Client: What is the target?

Consultant: It is ApaG from Alteromonadaceae, annotated as a Co2+/Mg2+ efflux protein. The site consists of several strands and an adjoining loop.

Client: The target sequence is: MQTTSDIVIEVNTQFIGQHTGDNVIRYAFTYHITMTNIGLEPLQLRNRYWLITDGNGDTQEVSGAGVVGEEPVIAPDESFEYRSGAVLDTPVGTMQGHYEFEFKDGTLFKAPINVFSLAVANALN

My starting nanobody is: QVQLVESGGGLVQAGGSLRLSCAASGFTVILYNMYWYRQAPGKEREWVAAIMLLGSSPEYADSVKGRFTISRDNAKNTVYLQMNSLKPEDTAVYYCYVELYSSYWGQGTQVTVSA

Backbone model:
Amino acid sequence: MQTTSDIVIEVNTQFIGQHTGDNVIRYAFTYHITMTNIGLEPLQLRNRYWLITDGNGDTQEVSGAGVVGEEPVIAPDESFEYRSGAVLDTPVGTMQGHYEFEFKDGTLFKAPINVFSLAVANALN
Amino acid sequence: QVQLVESGGGLVQAGGSLRLSCAASGFTVILYNMYWYRQAPGKEREWVAAIMLLGSSPEYADSVKGRFTISRDNAKNTVYLQMNSLKPEDTAVYYCYVELYSSYWGQGTQVTVSA
């Protein structure tokens, strides 16, 4: 979806399994992000922010520079893709947040990421 | 407290092998994507390899495909980078990296490949 930013963000998620440790079950998901620059100028990814909410309403926040150790410059009509993961204490939850991009002149803007679900399909029964 | 400690670097002749280790504490490595990066003097840090959470398929930079293997020992909470057929251009400081609540980098281990 196009926001006020020149970046279109697409998200795909996948449940990849559960892990039991210390008598606690944790549910692991991947998310695949594609960022496409539909504007006229190169943009550099500077920061990320995630709000992750589990099925109990408990939240985690993640913030930091770049993604996957990189601060890519995305030229007009180009895309950057990456995969990462999230772990929940419940079989369902959500993620939302934003990326912060920088124009060549140093102006910053936030590209919001609409809320999306993380879910184990069988856990919805 | 999250910590990543790399070891196993050293001096090796071209064509040789080294195995790097990244011992992690403060989190369980199987539940997170783990990465190796490297940085040669005067160059930008570059991605080398990744192992996805729960043992998903590993991924490699084109420059190291077929020569490097990333793996994990969950009992030791440790990630490895097996580097075979080393070339002088593999000379760099190698860093272990994880994204949890923030970005965490190890201190790095030097690999030097001589002709």

Consultant: Numbering runs sequentially along each chain, without an antibody scheme. All structures and binding effects here are computed, with none measured experimentally.

Client: What does the first replacement, G55I in CDR2, do?

Consultant: The calculation is indifferent to it. Neither glycine nor isoleucine keeps in contact with the target, and the start remains the working design.

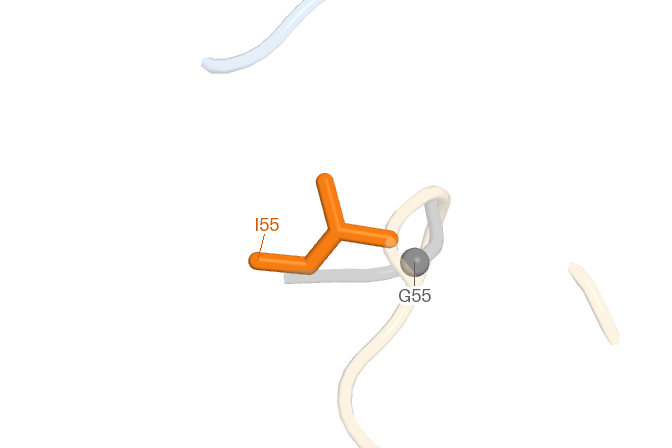
G55I has no target residue nearby; close-ups show old side chains in gray, new ones in orange and target residues in blue. In every panel, a dashed line is a polar contact in that particular model; some don't hold up in repeat predictions, and the text doesn't count them.

Client: And Y35F, E59Y and Y101F together?

Consultant: They are disfavored by the calculation. Beforehand, binder Tyr35 rests on target Val68, while binder Glu59 and Tyr101 only graze the surface. The variant cannot be placed reliably, so no single replacement can be blamed.

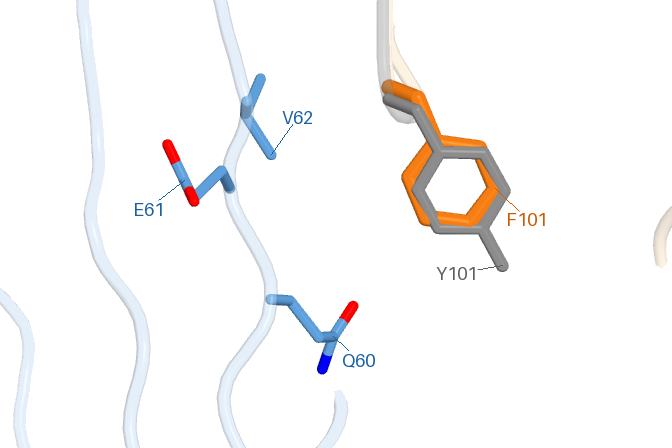
Y101F with target Gln60, Glu61 and Val62.

Client: What about L54V in CDR2?

Consultant: The calculation strongly disfavors it. The leucine lies against target Ile16, Gly17 and Ala28. Shorter valine may fill that patch poorly in this setting, though its placement is too uncertain to tell.

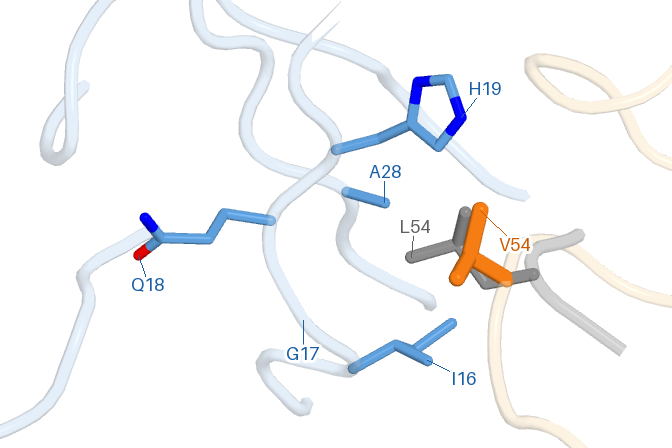
L54V with target Ile16, Gly17, Gln18, His19 and Ala28.

Client: How does Y32R in CDR1 fare?

Consultant: It is favored and enters the working design. The tyrosine has no lasting contact, whereas arginine leans on target Val87, plausibly using its hydrocarbon stem. Binder Ser102 also gains a hydrogen bond to the backbone of target Ser63.

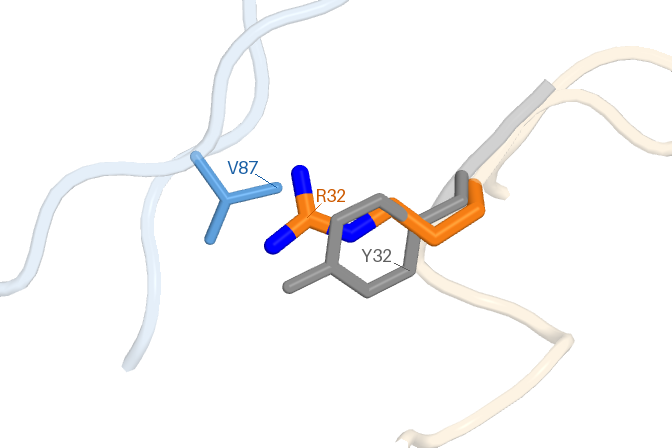
Y32R with target Val87.

Client: Suppose we combine G55I, Y101N and S103D?

Consultant: This step is strongly favored, and all three carry forward. In CDR3, Asp103 turns serine's hydrogen bond with target Arg48 into a salt bridge, still bonding to the backbone of target Ala65. Binder Asn101 keeps the backbone pairing with target Ser63, Ile55 touches nothing steadily, and the previous step's new contacts disappear. Charge pairing is a likely contributor, but this step does not isolate it.

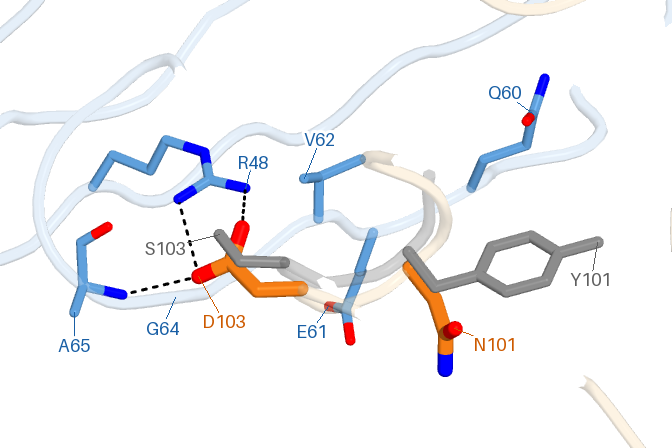
S103D and Y101N with target Arg48, Gln60, Glu61, Val62, Gly64 and Ala65.

Client: What about L31I, L53F and N101H?

Consultant: The calculation strongly disfavors them. Binder position 31 trades target His19 and Arg26 for Val87. Binder Phe53 retains target Ile16 but loses Ala28 and Gly85, while His101 preserves the backbone pairing. Disturbed packing may explain the combined cost.

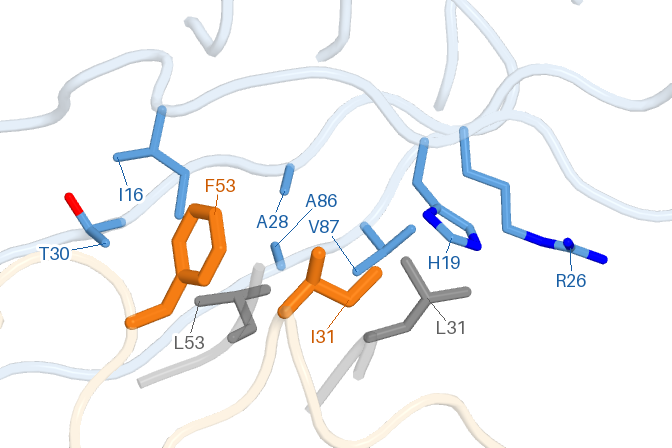
L53F and L31I with target Ile16, His19, Arg26, Ala28, Thr30 and Val87.

Client: And D103Q alone?

Consultant: It is heavily disfavored. Aspartate pairs with target Arg48 and bonds to the Ala65 backbone; with glutamine, no dependable arrangement emerges. A neutral amide cannot form that salt bridge, suggesting the charge matters.

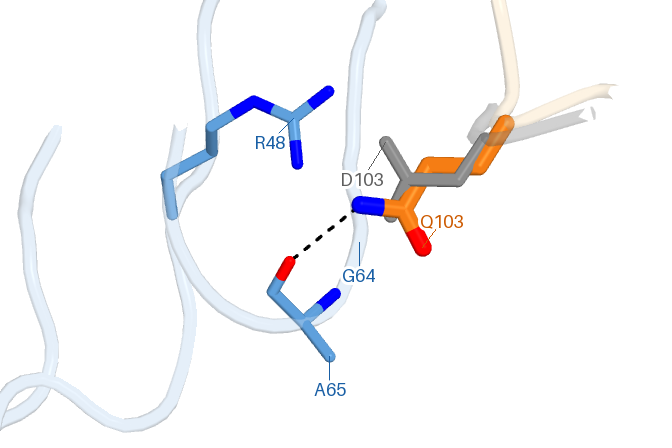
D103Q with target Arg48, Gly64 and Ala65.

Client: How about Y35H, L53M and L54V?

Consultant: The calculation finds little difference, so the working design stays. Binder His35 lets go of target Val68, Met53 swaps target Ile16 for Val87, and Val54 retains only target Gly17 and Ala28. Valine is tolerated in this setting, so its earlier cost seems to depend on the surrounding sequence.

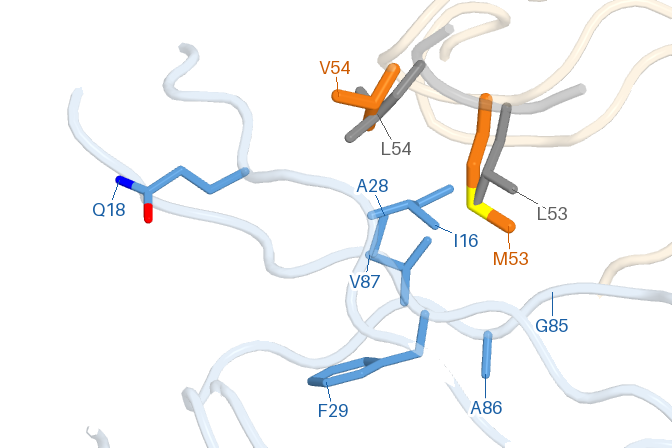
L53M and L54V with target Ile16, Gln18, Ala28, Gly85 and Val87.

Client: What happens with N33D, L53I and E99I?

Consultant: The set is strongly disfavored. Binder Asp33 gains a hydrogen bond to the backbone of target Gly85, but Ile53 keeps only target Ala28. Binder Ile99 touches target Val68, giving up glutamate's salt bridge to Arg48, hydrogen bond to Ser84 and packing against Val62. Those losses are plausible causes, though the replacements cannot be separated.

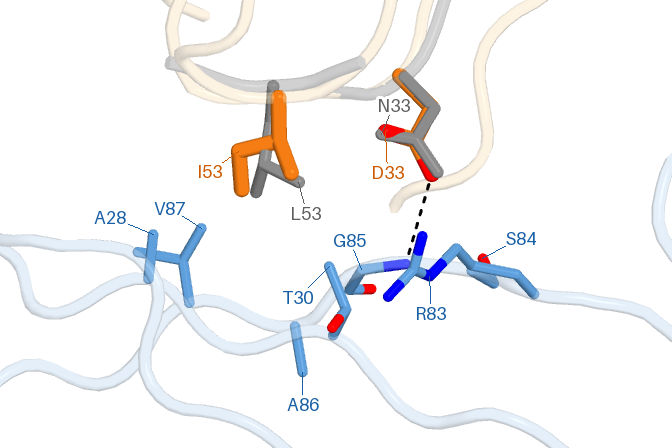
L53I and N33D with target Ala28, Thr30, Arg83, Ser84 and Gly85.

Client: And N33I in CDR1?

Consultant: The calculation favors it, and it joins the working design. Asparagine only skims the target, while isoleucine settles against target Ser84. Binder Arg32 regains target Val87 and binder Met52 meets target Arg83, although binder Leu53 loses its contacts. A bulkier nonpolar side chain probably seats this region better.

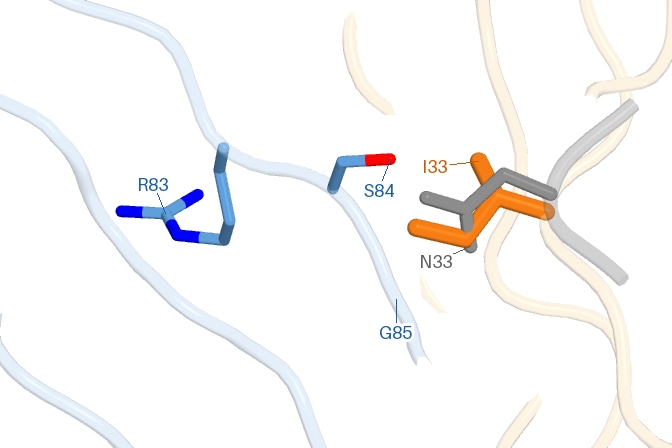
N33I with target Arg83, Ser84 and Gly85.

Client: What does L53S do?

Consultant: It is disfavored. The leucine now lacks steady contacts, and serine merely brushes target Ile16 and Ala28. Binder Tyr35 also leaves target Val68, so the effect may be indirect, perhaps through loop shape.

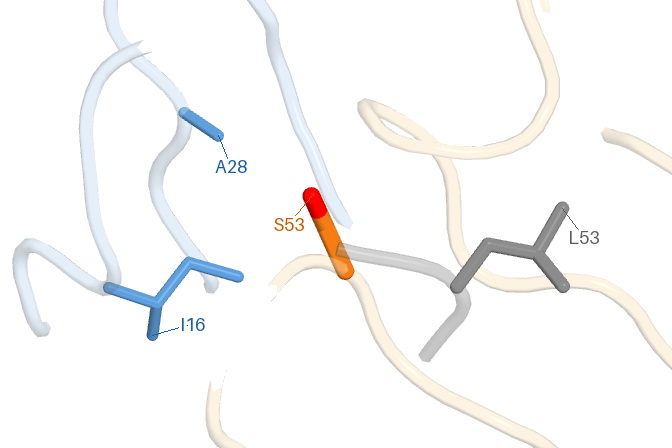
L53S with target Ile16 and Ala28.

Client: What about D103Q on this working design?

Consultant: Again the calculation strongly disfavors it. Aspartate's remaining contact is the salt bridge with target Arg48, and the glutamine variant has no trustworthy placement. That strengthens the case for a negative charge.

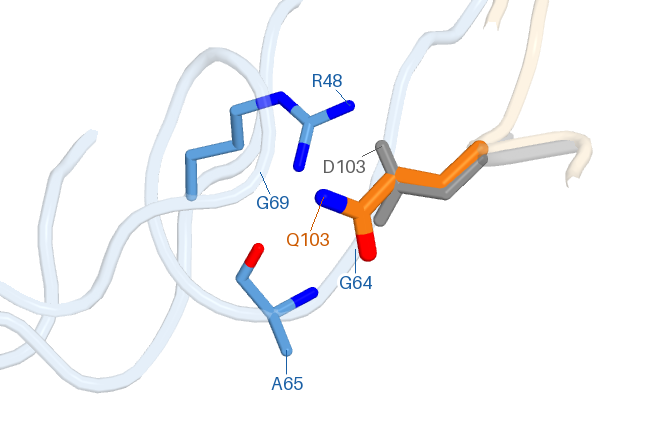
D103Q, overlaid on the earlier design's pose, with target Arg48, Gly64, Ala65 and Gly69.

Client: And N101P in CDR3?

Consultant: That is sharply disfavored. The backbone pairing with target Ser63 vanishes, and proline instead touches target Ile52 and Val62 and makes a backbone hydrogen bond to Arg48. Proline lacks an amide hydrogen and restricts the chain, which may prevent the original pairing.

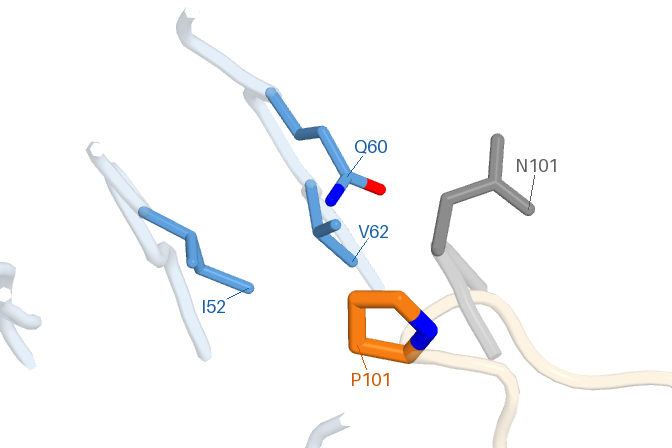
N101P with target Ile52, Gln60 and Val62, the old binder overlaid on the new pose.

Client: How do I30V, I33V and M52R fare?

Consultant: Together they are strongly disfavored. Binder Val30 still reaches target His19, but Val33 loses target Ser84. Where methionine lies against target Thr30 and Arg83, binder Arg52 brings a positive charge close to Arg83. Repulsion and reduced packing could both contribute.

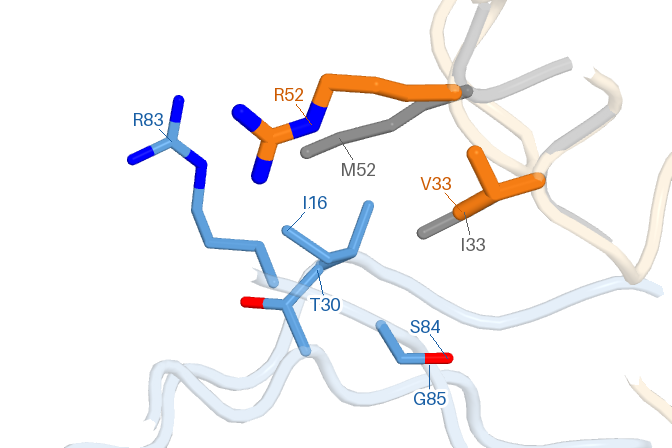
M52R and I33V with target Ile16, Thr30, Arg83, Ser84 and Gly85.

Client: What about Y97F, L100W and N101L?

Consultant: The calculation disfavors them by a wide margin. Binder Phe97 keeps target Val68 and adds Gly69, but Trp100 finds no stable contact where leucine grazes target Val62. Binder Leu101 loses the pairing with target Ser63, suggesting the combination displaces CDR3.

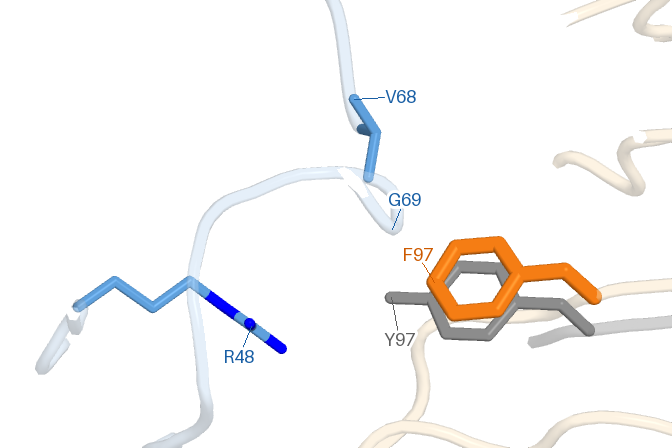
Y97F with target Arg48, Val68 and Gly69.

Client: And N101S?

Consultant: It is neither favored nor disfavored, so asparagine stays. Serine preserves the pairing with target Ser63, consistent with a contact that needs suitable backbone geometry more than a particular side chain.

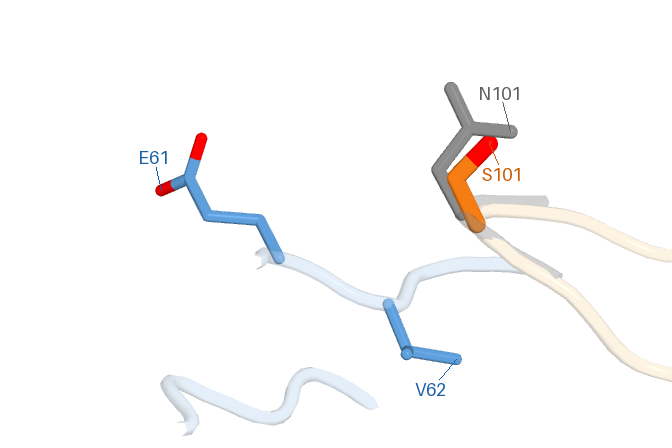
N101S with target Glu61 and Val62.

Client: What does L31N in CDR1 do?

Consultant: It is strongly disfavored. Leucine nestles against target His19, Arg26 and Val87, while asparagine only skirts the latter two. Binder Arg32, Tyr35 and Met52 lose contacts too, so a nonpolar side chain here probably helps seat the wider interface.

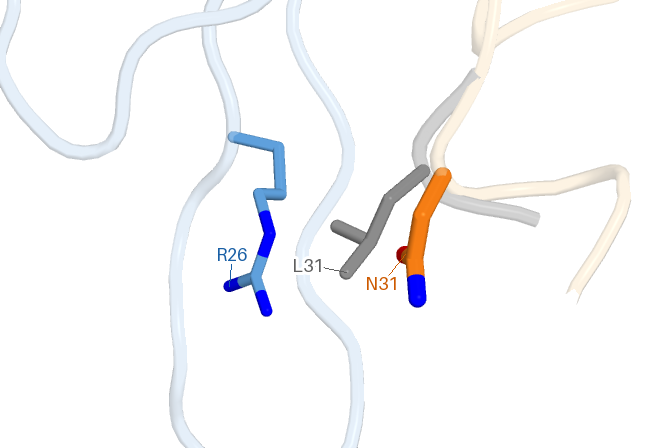
L31N with target Arg26, the old binder overlaid on the new pose.

Client: And I30G?

Consultant: The calculation heavily disfavors it. Isoleucine rests on target His19, which glycine cannot reach, and binder Leu31 loses target Val87. Lost packing and a more flexible loop are likely reasons.

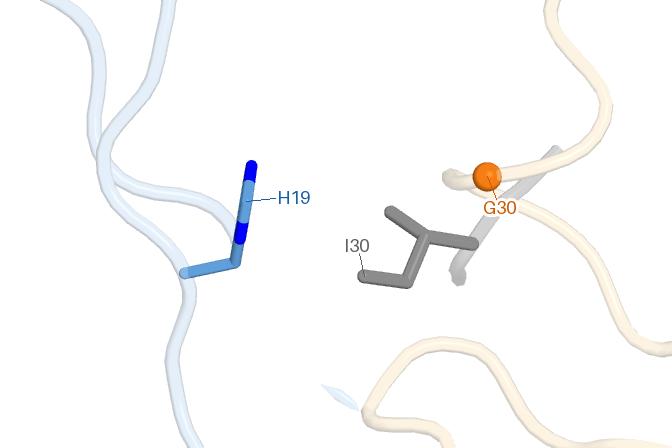
I30G with target His19.

Client: Which design comes out best overall?

Consultant: The one carrying Y32R, N33I, G55I, Y101N and S103D. It is strongly favored over the start, with a confidently predicted interface, though real binding remains unknown.

Its sequence is: QVQLVESGGGLVQAGGSLRLSCAASGFTVILRIMYWYRQAPGKEREWVAAIMLLISSPEYADSVKGRFTISRDNAKNTVYLQMNSLKPEDTAVYYCYVELNSDYWGQGTQVTVSA

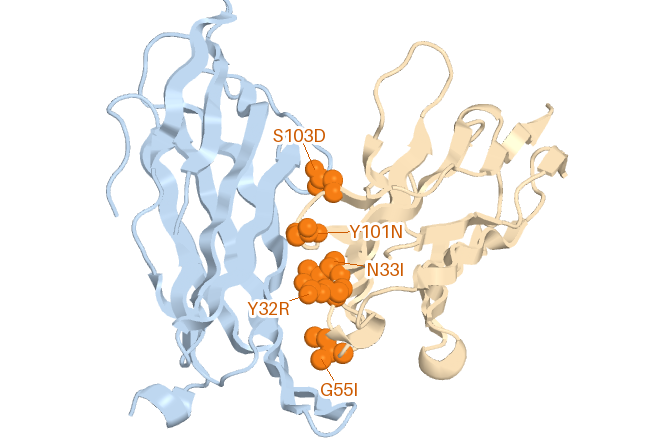
The final complex, with the target pale blue, the binder pale orange and changed side chains as orange spheres.

Client: So what does this target want from a binder?

Consultant: The predictions favor nonpolar packing from CDR1: binder Ile30 and Leu31 against target His19, and Ile33 against target Ser84, with binder Arg32 beside target Val87. In CDR2, they favor keeping Leu53, with Leu54 against target Gly17 and uncharged Met52 beside target Arg83, which binder Glu59 pairs with. Binder aromatics Tyr35, Tyr37, Tyr97 and Trp105 cover the target's Val68 and Gly69 loop.

In CDR3, they favor acidic Glu99 and Asp103 facing target Arg48, and a residue at 101, such as asparagine or serine, that preserves backbone pairing with target Ser63. They disfavor glutamine at binder position 103, proline at 101, glycine at 30, asparagine at 31 and serine at 53. Positive charge near target Arg83 also looks unfavorable, though that evidence comes from a combined step.